Researcher: The target is an HxlR family transcriptional regulator from Gammaproteobacteria: MSVFSEPAEVKKNVLATRLRNGETFDATCPSRRLLSHLTSRWGTLTLITLLDGTHRFGELKRKMGGINERMLIKTLKELESTSLVHRKVYPVLPPHTEYALTAQGREAAAHIERLTDWISNHIDGT

The starting binder is an antibody Fv: VH: EVQLVESGGGLVQPGGSLKLSCAASGFTFSDYSMNWVRQAPGKGLEWVARIESSSENPDTYYADSVKDRFTISRDDSKNTAYLQMNNLKTEDTAVYYCARGPAEEEPDFNYWGQGTLVTVSS VL: QTVVTQEPSLTVSPGGTVTLTCGSSTGAVTFGNFANWVQQKPGQAPRGLIGSTSTRVSGTPARFSGSLLGGKAALTLSGVQPEDEAEYYCLLDYNGVDVFGGGTKLTVL

Which site are we looking at?

Modeller: Target Lys61, Glu69, Arg70, Met71, Ile73, Lys74, Leu76, Lys77 and Glu80 lie in helices, Arg87 and Tyr99 in strands, and Asn68 in a loop. HC and LC mark the binder's heavy and light chains, each numbered sequentially. All structures and binding effects here are computed, not measured.

Researcher: How does threonine in place of HC Ser54 look for binding?

Modeller: Poor; predicted binding deteriorates, so the start remains the running best. Neither version of this CDR-H2 loop yields a reliable pose, so contacts cannot say why.

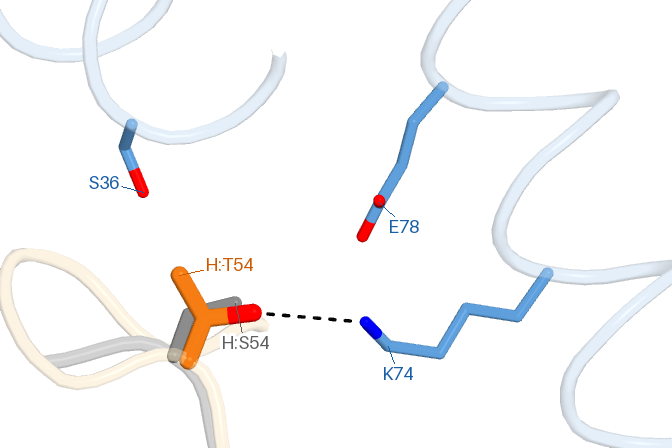
Threonine (orange) in place of HC Ser54 (gray), with target Ser36, Lys74 and Glu78 (blue) and the old binder overlaid on the new pose. Each close-up shows one of several predicted models, with close polar atoms joined by dashes; the description keeps to bonds found in a majority of the models.

Researcher: If we put aspartate in place of LC Phe31, do we lose affinity?

Modeller: No, predicted affinity rises greatly, and this becomes the running best. The binder now has a credible pose, with this CDR-L1 aspartate grazing target Lys74. An acid may suit that basic neighbourhood better than an aromatic ring, though so faint a contact hardly explains the gain.

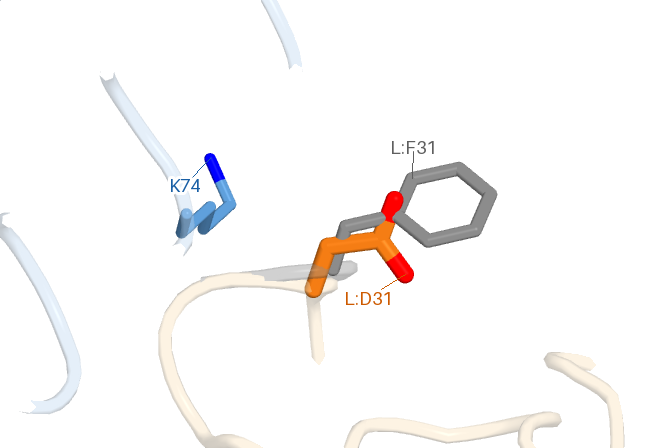
Aspartate in place of LC Phe31, with target Lys74.

Researcher: Is the effect of histidine in place of HC Glu52 positive, negative, or null?

Modeller: Strongly negative for predicted affinity. In CDR-H2, the glutamate forms a salt bridge with target Lys61, rests against Asn68 and Glu69, and hydrogen-bonds to the Glu69 backbone despite their like charges. With histidine the pose becomes uncertain, plausibly because the charge pair is gone.

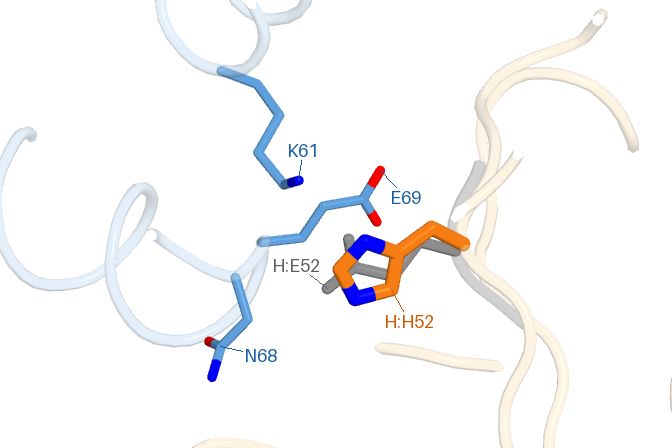
Histidine in place of HC Glu52, overlaid on the earlier pose with target Lys61, Asn68 and Glu69.

Researcher: How does tyrosine in place of LC Asp98 look?

Modeller: Very poor; modelled binding deteriorates sharply. A CDR-L3 salt bridge to target Arg70 becomes a hydrogen bond, and the pose shifts. HC Asp31 gains a salt bridge to target Arg56, among other new contacts, while HC Glu52 loses its contacts with target Asn68 and the Glu69 backbone. The aspartate probably helps anchor the pose.

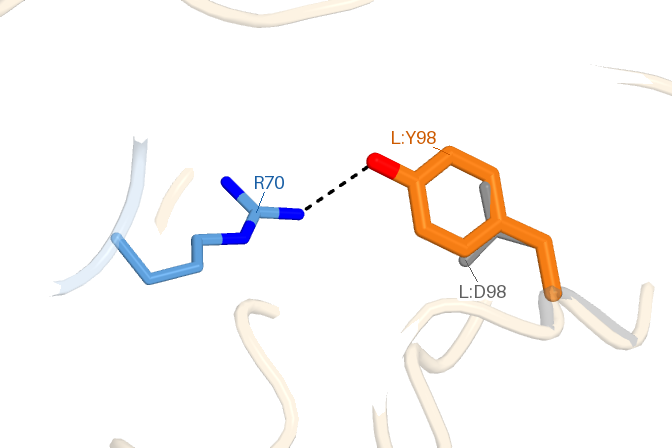
Tyrosine in place of LC Asp98, with target Arg70 and the old binder overlaid on the new pose.

Researcher: With aspartate in place of HC Glu104 and glutamate in place of LC Asp31, do we lose affinity?

Modeller: Yes, predicted affinity falls. The shorter CDR-H3 acid keeps a hydrogen bond to target Tyr99 and gains a salt bridge to Arg87, but stops packing against Phe57 and Tyr99. LC Glu31 still only grazes target Lys74. Lost packing may be responsible, but neither swap is isolated.

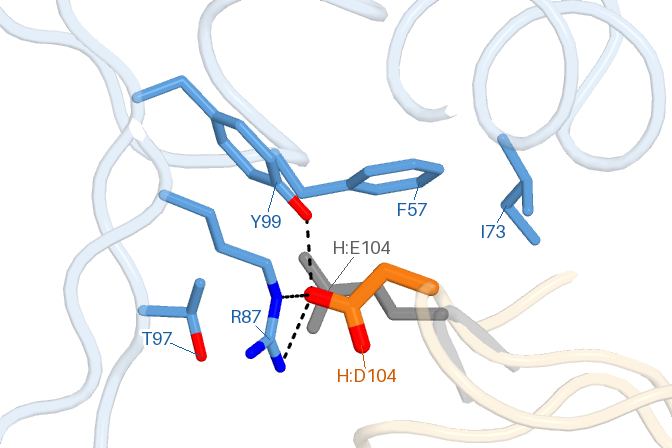
Aspartate in place of HC Glu104, with target Phe57, Arg87 and Tyr99.

Researcher: What is the effect of asparagine in place of HC Ser33 plus glutamate in place of HC Asp59?

Modeller: Strongly negative for computed affinity. The CDR-H1 serine hydrogen-bonds to target Glu69, and the CDR-H2 aspartate pairs with target Lys61. The variant has no dependable pose. Both replacements are larger, and either might spoil the fit.

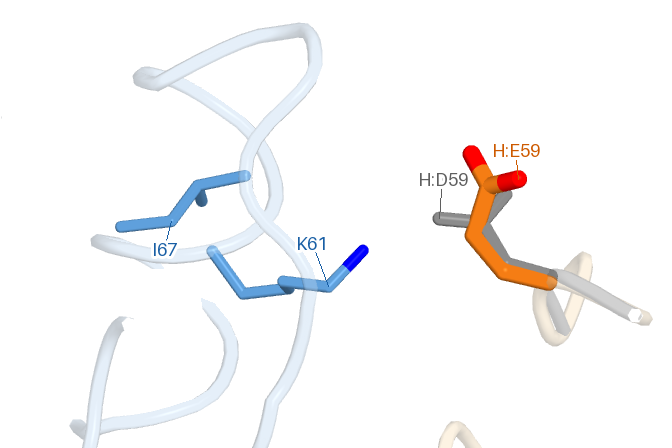
Glutamate in place of HC Asp59, overlaid on the earlier pose with target Lys61 and Ile67.

Researcher: How does glutamate in place of LC Phe34 look?

Modeller: Poor; predicted binding weakens. This CDR-L1 ring lies against target Arg70, Met71 and Lys74. Glutamate loses Met71 and forms no salt bridge with either basic residue, suggesting that nonpolar surface matters more than charge here.

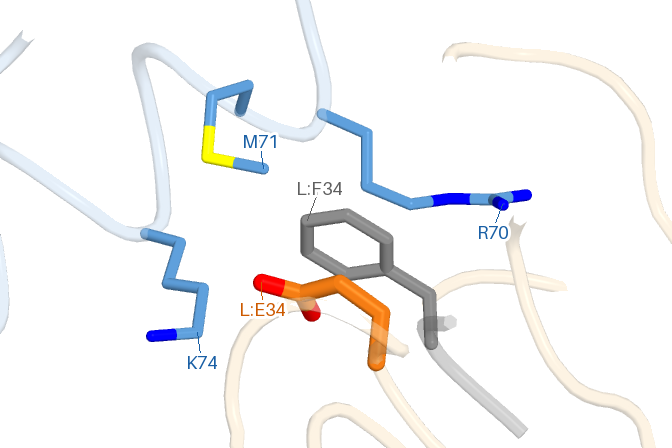
Glutamate in place of LC Phe34, with target Arg70, Met71 and Lys74.

Researcher: If we put aspartate in place of LC Gly32, do we lose affinity?

Modeller: No, we gain predicted affinity, and the swap joins the running best. Where this CDR-L1 glycine only brushes target Lys74, aspartate forms a salt bridge and also packs against Met71. That apparently outweighs the lost contact between HC Glu104 and target Phe57.

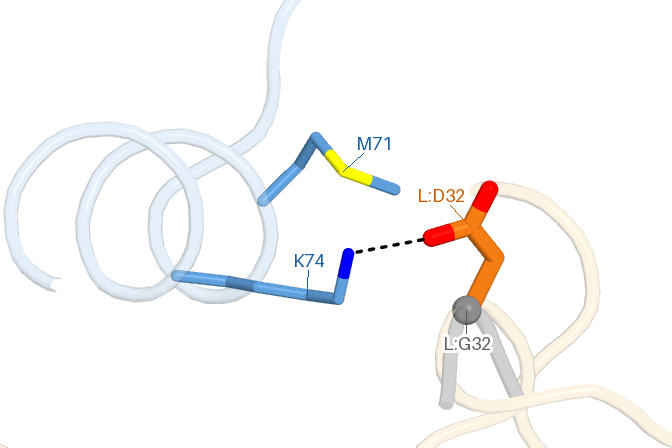
Aspartate in place of LC Gly32, with target Met71 and Lys74.

Researcher: Is glutamate in place of HC Arg50, with tryptophan in place of LC Phe34, positive, negative, or null?

Modeller: Strongly negative for modelled affinity, with no trustworthy pose. The CDR-H2 arginine sits near the like-charged target Arg70, so an acid seems suitable. However, it adds to an already acidic binding surface, and tryptophan may crowd target Arg70, Met71 and Lys74, where phenylalanine fits. Either swap could be responsible.

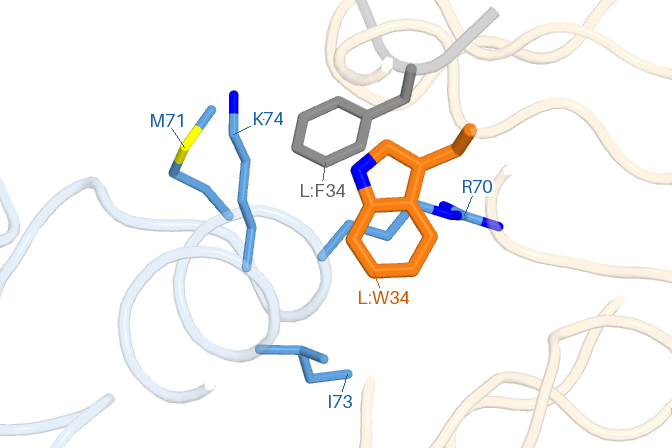
Tryptophan in place of LC Phe34, with target Arg70, Met71, Ile73 and Lys74.

Researcher: How does glutamate in place of LC Phe34 look now that LC Asp32 is present?

Modeller: Poor again; predicted binding declines. Of the ring's three partners, glutamate keeps only target Arg70, and LC Asp32 loses target Met71. The ring may also support its neighbour's packing.

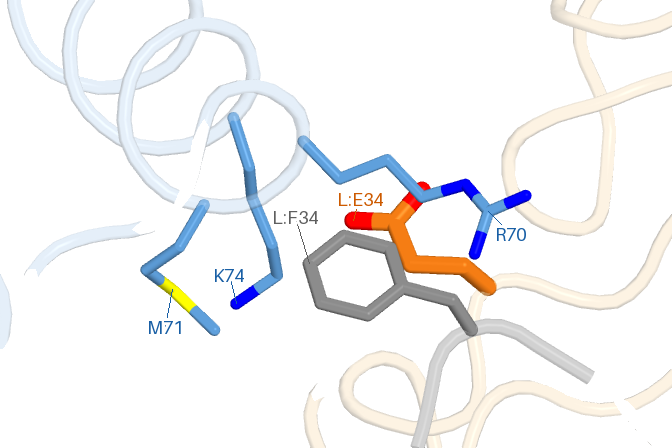
Glutamate in place of LC Phe34, with target Arg70, Met71 and Lys74.

Researcher: With tryptophan in place of HC Arg50 and serine in place of HC Ala103, do we lose affinity?

Modeller: No, predicted affinity improves, and both swaps enter the running best. Tryptophan removes the like charge beside target Arg70 and spreads across Asn68, Glu69 and Arg70. HC Asn35 gains a hydrogen bond to target Arg70, and HC Glu104 gains packing against target Lys77 and Arg87. The CDR-H3 serine, like alanine, just skims target Ile73, though this step cannot apportion the credit.

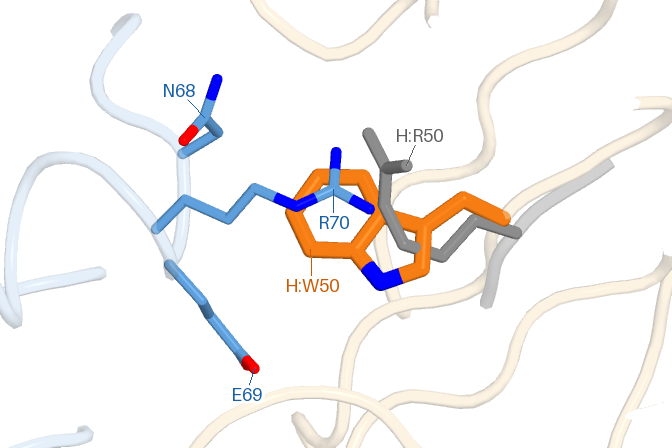
Tryptophan in place of HC Arg50, with target Asn68, Glu69 and Arg70.

Researcher: What is the effect of arginine in place of HC Glu52?

Modeller: Strongly negative for predicted affinity, and the pose becomes unreliable. A positive charge replaces the salt-bridge partner of target Lys61, probably turning attraction into repulsion.

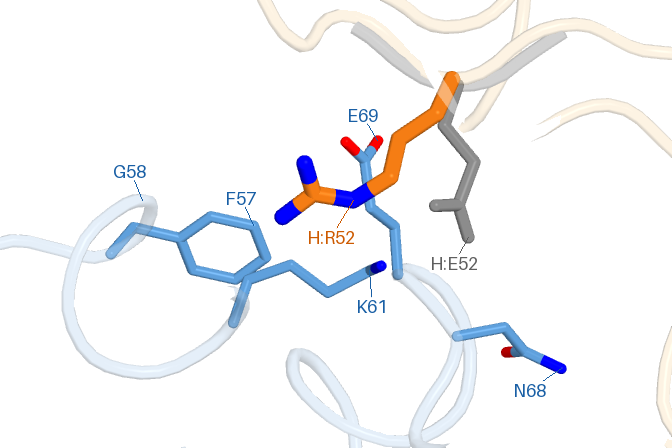
Arginine in place of HC Glu52, overlaid on the earlier pose with target Lys61, Asn68 and Glu69.

Researcher: How does asparagine in place of HC Asp108 look?

Modeller: Unremarkable, with predicted binding about unchanged, so the running best stands. This CDR-H3 salt bridge to target Arg70 dwindles to a glancing contact, and HC Trp50, Glu52 and Glu104 lose some packing. The contacts don't explain this tolerance.

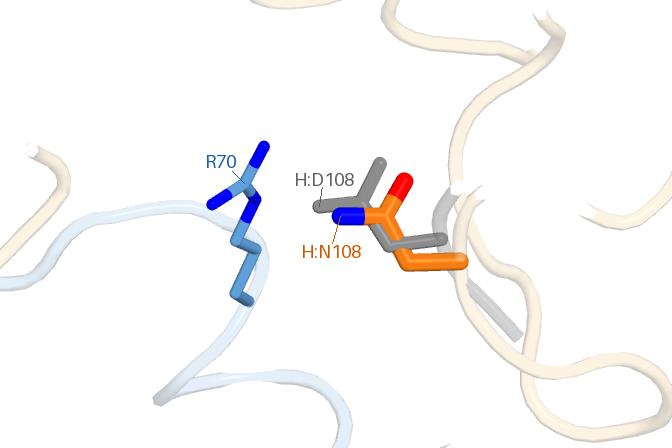
Asparagine in place of HC Asp108, with target Arg70.

Researcher: If we put glycine in place of HC Asp108, do we lose affinity?

Modeller: Yes, computed affinity falls steeply. Glycine makes no lasting contact, HC Trp50 loses target Asn68 and Glu69, and HC Ser54 loses its backbone hydrogen bond to target Glu69. Since asparagine is tolerated, the missing side chain or added loop flexibility is a likelier cause than lost charge.

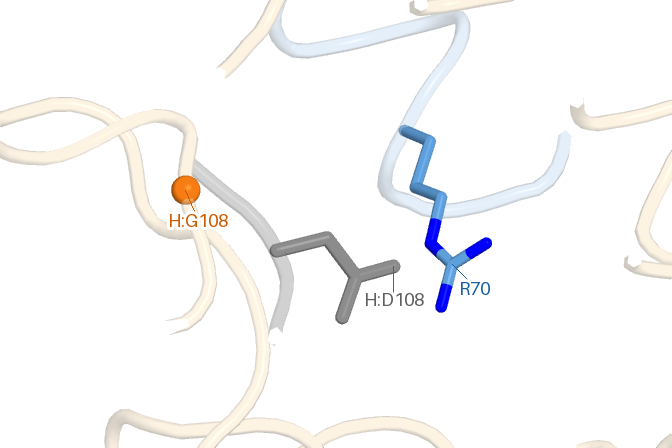
Glycine in place of HC Asp108, with target Arg70.

Researcher: Is serine in place of HC Trp50, with lysine in place of LC Asp98, positive, negative, or null?

Modeller: Negative for predicted affinity. Neither new residue holds a contact, so the tryptophan's packing and the aspartate's salt bridge to target Arg70 both vanish, and either loss could matter. LC Ser52 gains a hydrogen bond to that arginine, but HC Asn35 loses its own.

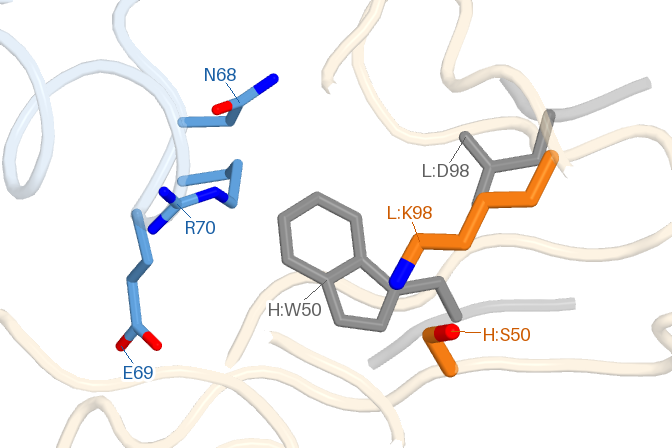
Serine in place of HC Trp50 and lysine in place of LC Asp98, with target Asn68, Glu69 and Arg70.

Researcher: How does tyrosine in place of HC Trp50 look?

Modeller: Poor; modelled binding deteriorates. Tyrosine still lies against target Arg70 but misses Asn68 and Glu69, suggesting that tryptophan's broader ring system matters.

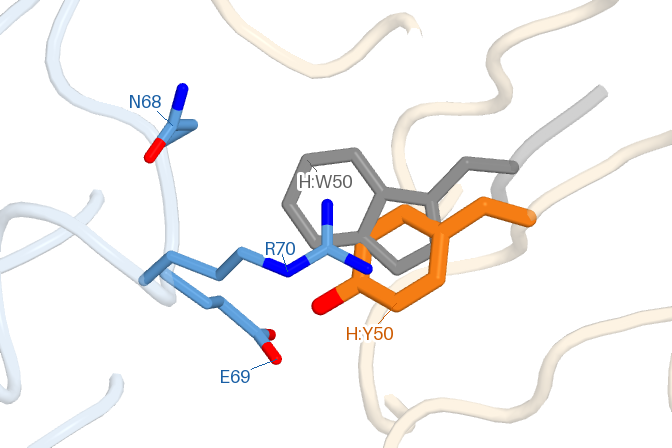
Tyrosine in place of HC Trp50, with target Asn68, Glu69 and Arg70.

Researcher: With lysine in place of HC Glu52, do we lose affinity?

Modeller: Yes, predicted affinity drops sharply, and no convincing pose remains. Like histidine and arginine, lysine cannot form the salt bridge to target Lys61, which probably accounts for all three results.

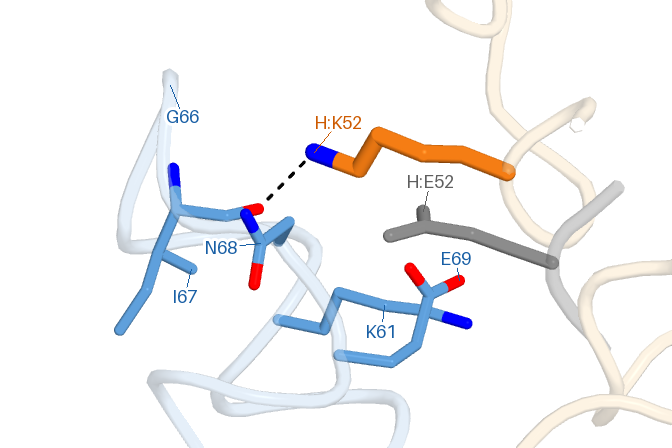
Lysine in place of HC Glu52, overlaid on the earlier pose with target Lys61, Asn68 and Glu69.

Researcher: Which design ranks highest overall?

Modeller: The one carrying LC Asp31, LC Asp32, HC Trp50 and HC Ser103. Its predicted binding is far better than the start's, with moderate confidence in the interface. Its sequence is: VH: EVQLVESGGGLVQPGGSLKLSCAASGFTFSDYSMNWVRQAPGKGLEWVAWIESSSENPDTYYADSVKDRFTISRDDSKNTAYLQMNNLKTEDTAVYYCARGPSEEEPDFNYWGQGTLVTVSS VL: QTVVTQEPSLTVSPGGTVTLTCGSSTGAVTDDNFANWVQQKPGQAPRGLIGSTSTRVSGTPARFSGSLLGGKAALTLSGVQPEDEAEYYCLLDYNGVDVFGGGTKLTVL

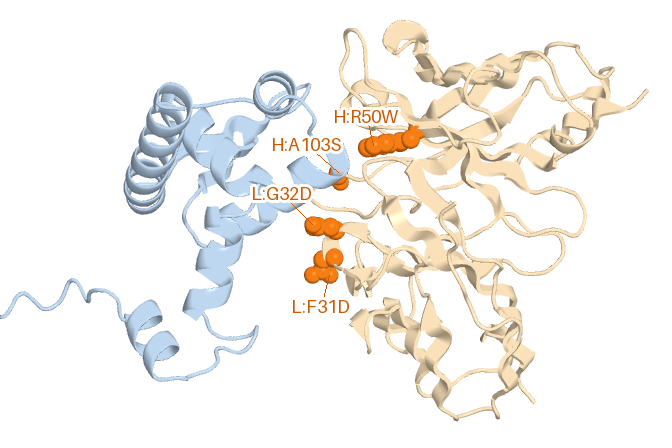
The final complex, with the target pale blue, the binder pale orange and side chains that differ from the start as orange spheres.

Researcher: What does this target want from a binder?

Modeller: The predictions favor acids facing its basic residues: HC Glu52 and Asp59 at target Lys61, LC Asp32 at target Lys74, HC Glu104 and Glu105 at target Arg87, and LC Asp93, LC Asp98 and HC Asp108 around target Arg70. Not all are varied individually, and HC Asp108 can become asparagine. They also favor aspartate over phenylalanine at LC position 31, and aromatic packing from HC Trp50 across target Asn68 to Arg70 and from LC Phe34 against target Met71.

They argue against histidine or basic residues at HC position 52, glycine at HC 108, a smaller ring at HC 50 and tyrosine at LC 98. Glutamate at LC 34 is also disfavored: even on this basic surface, an acid is a poor trade for that well-packed ring.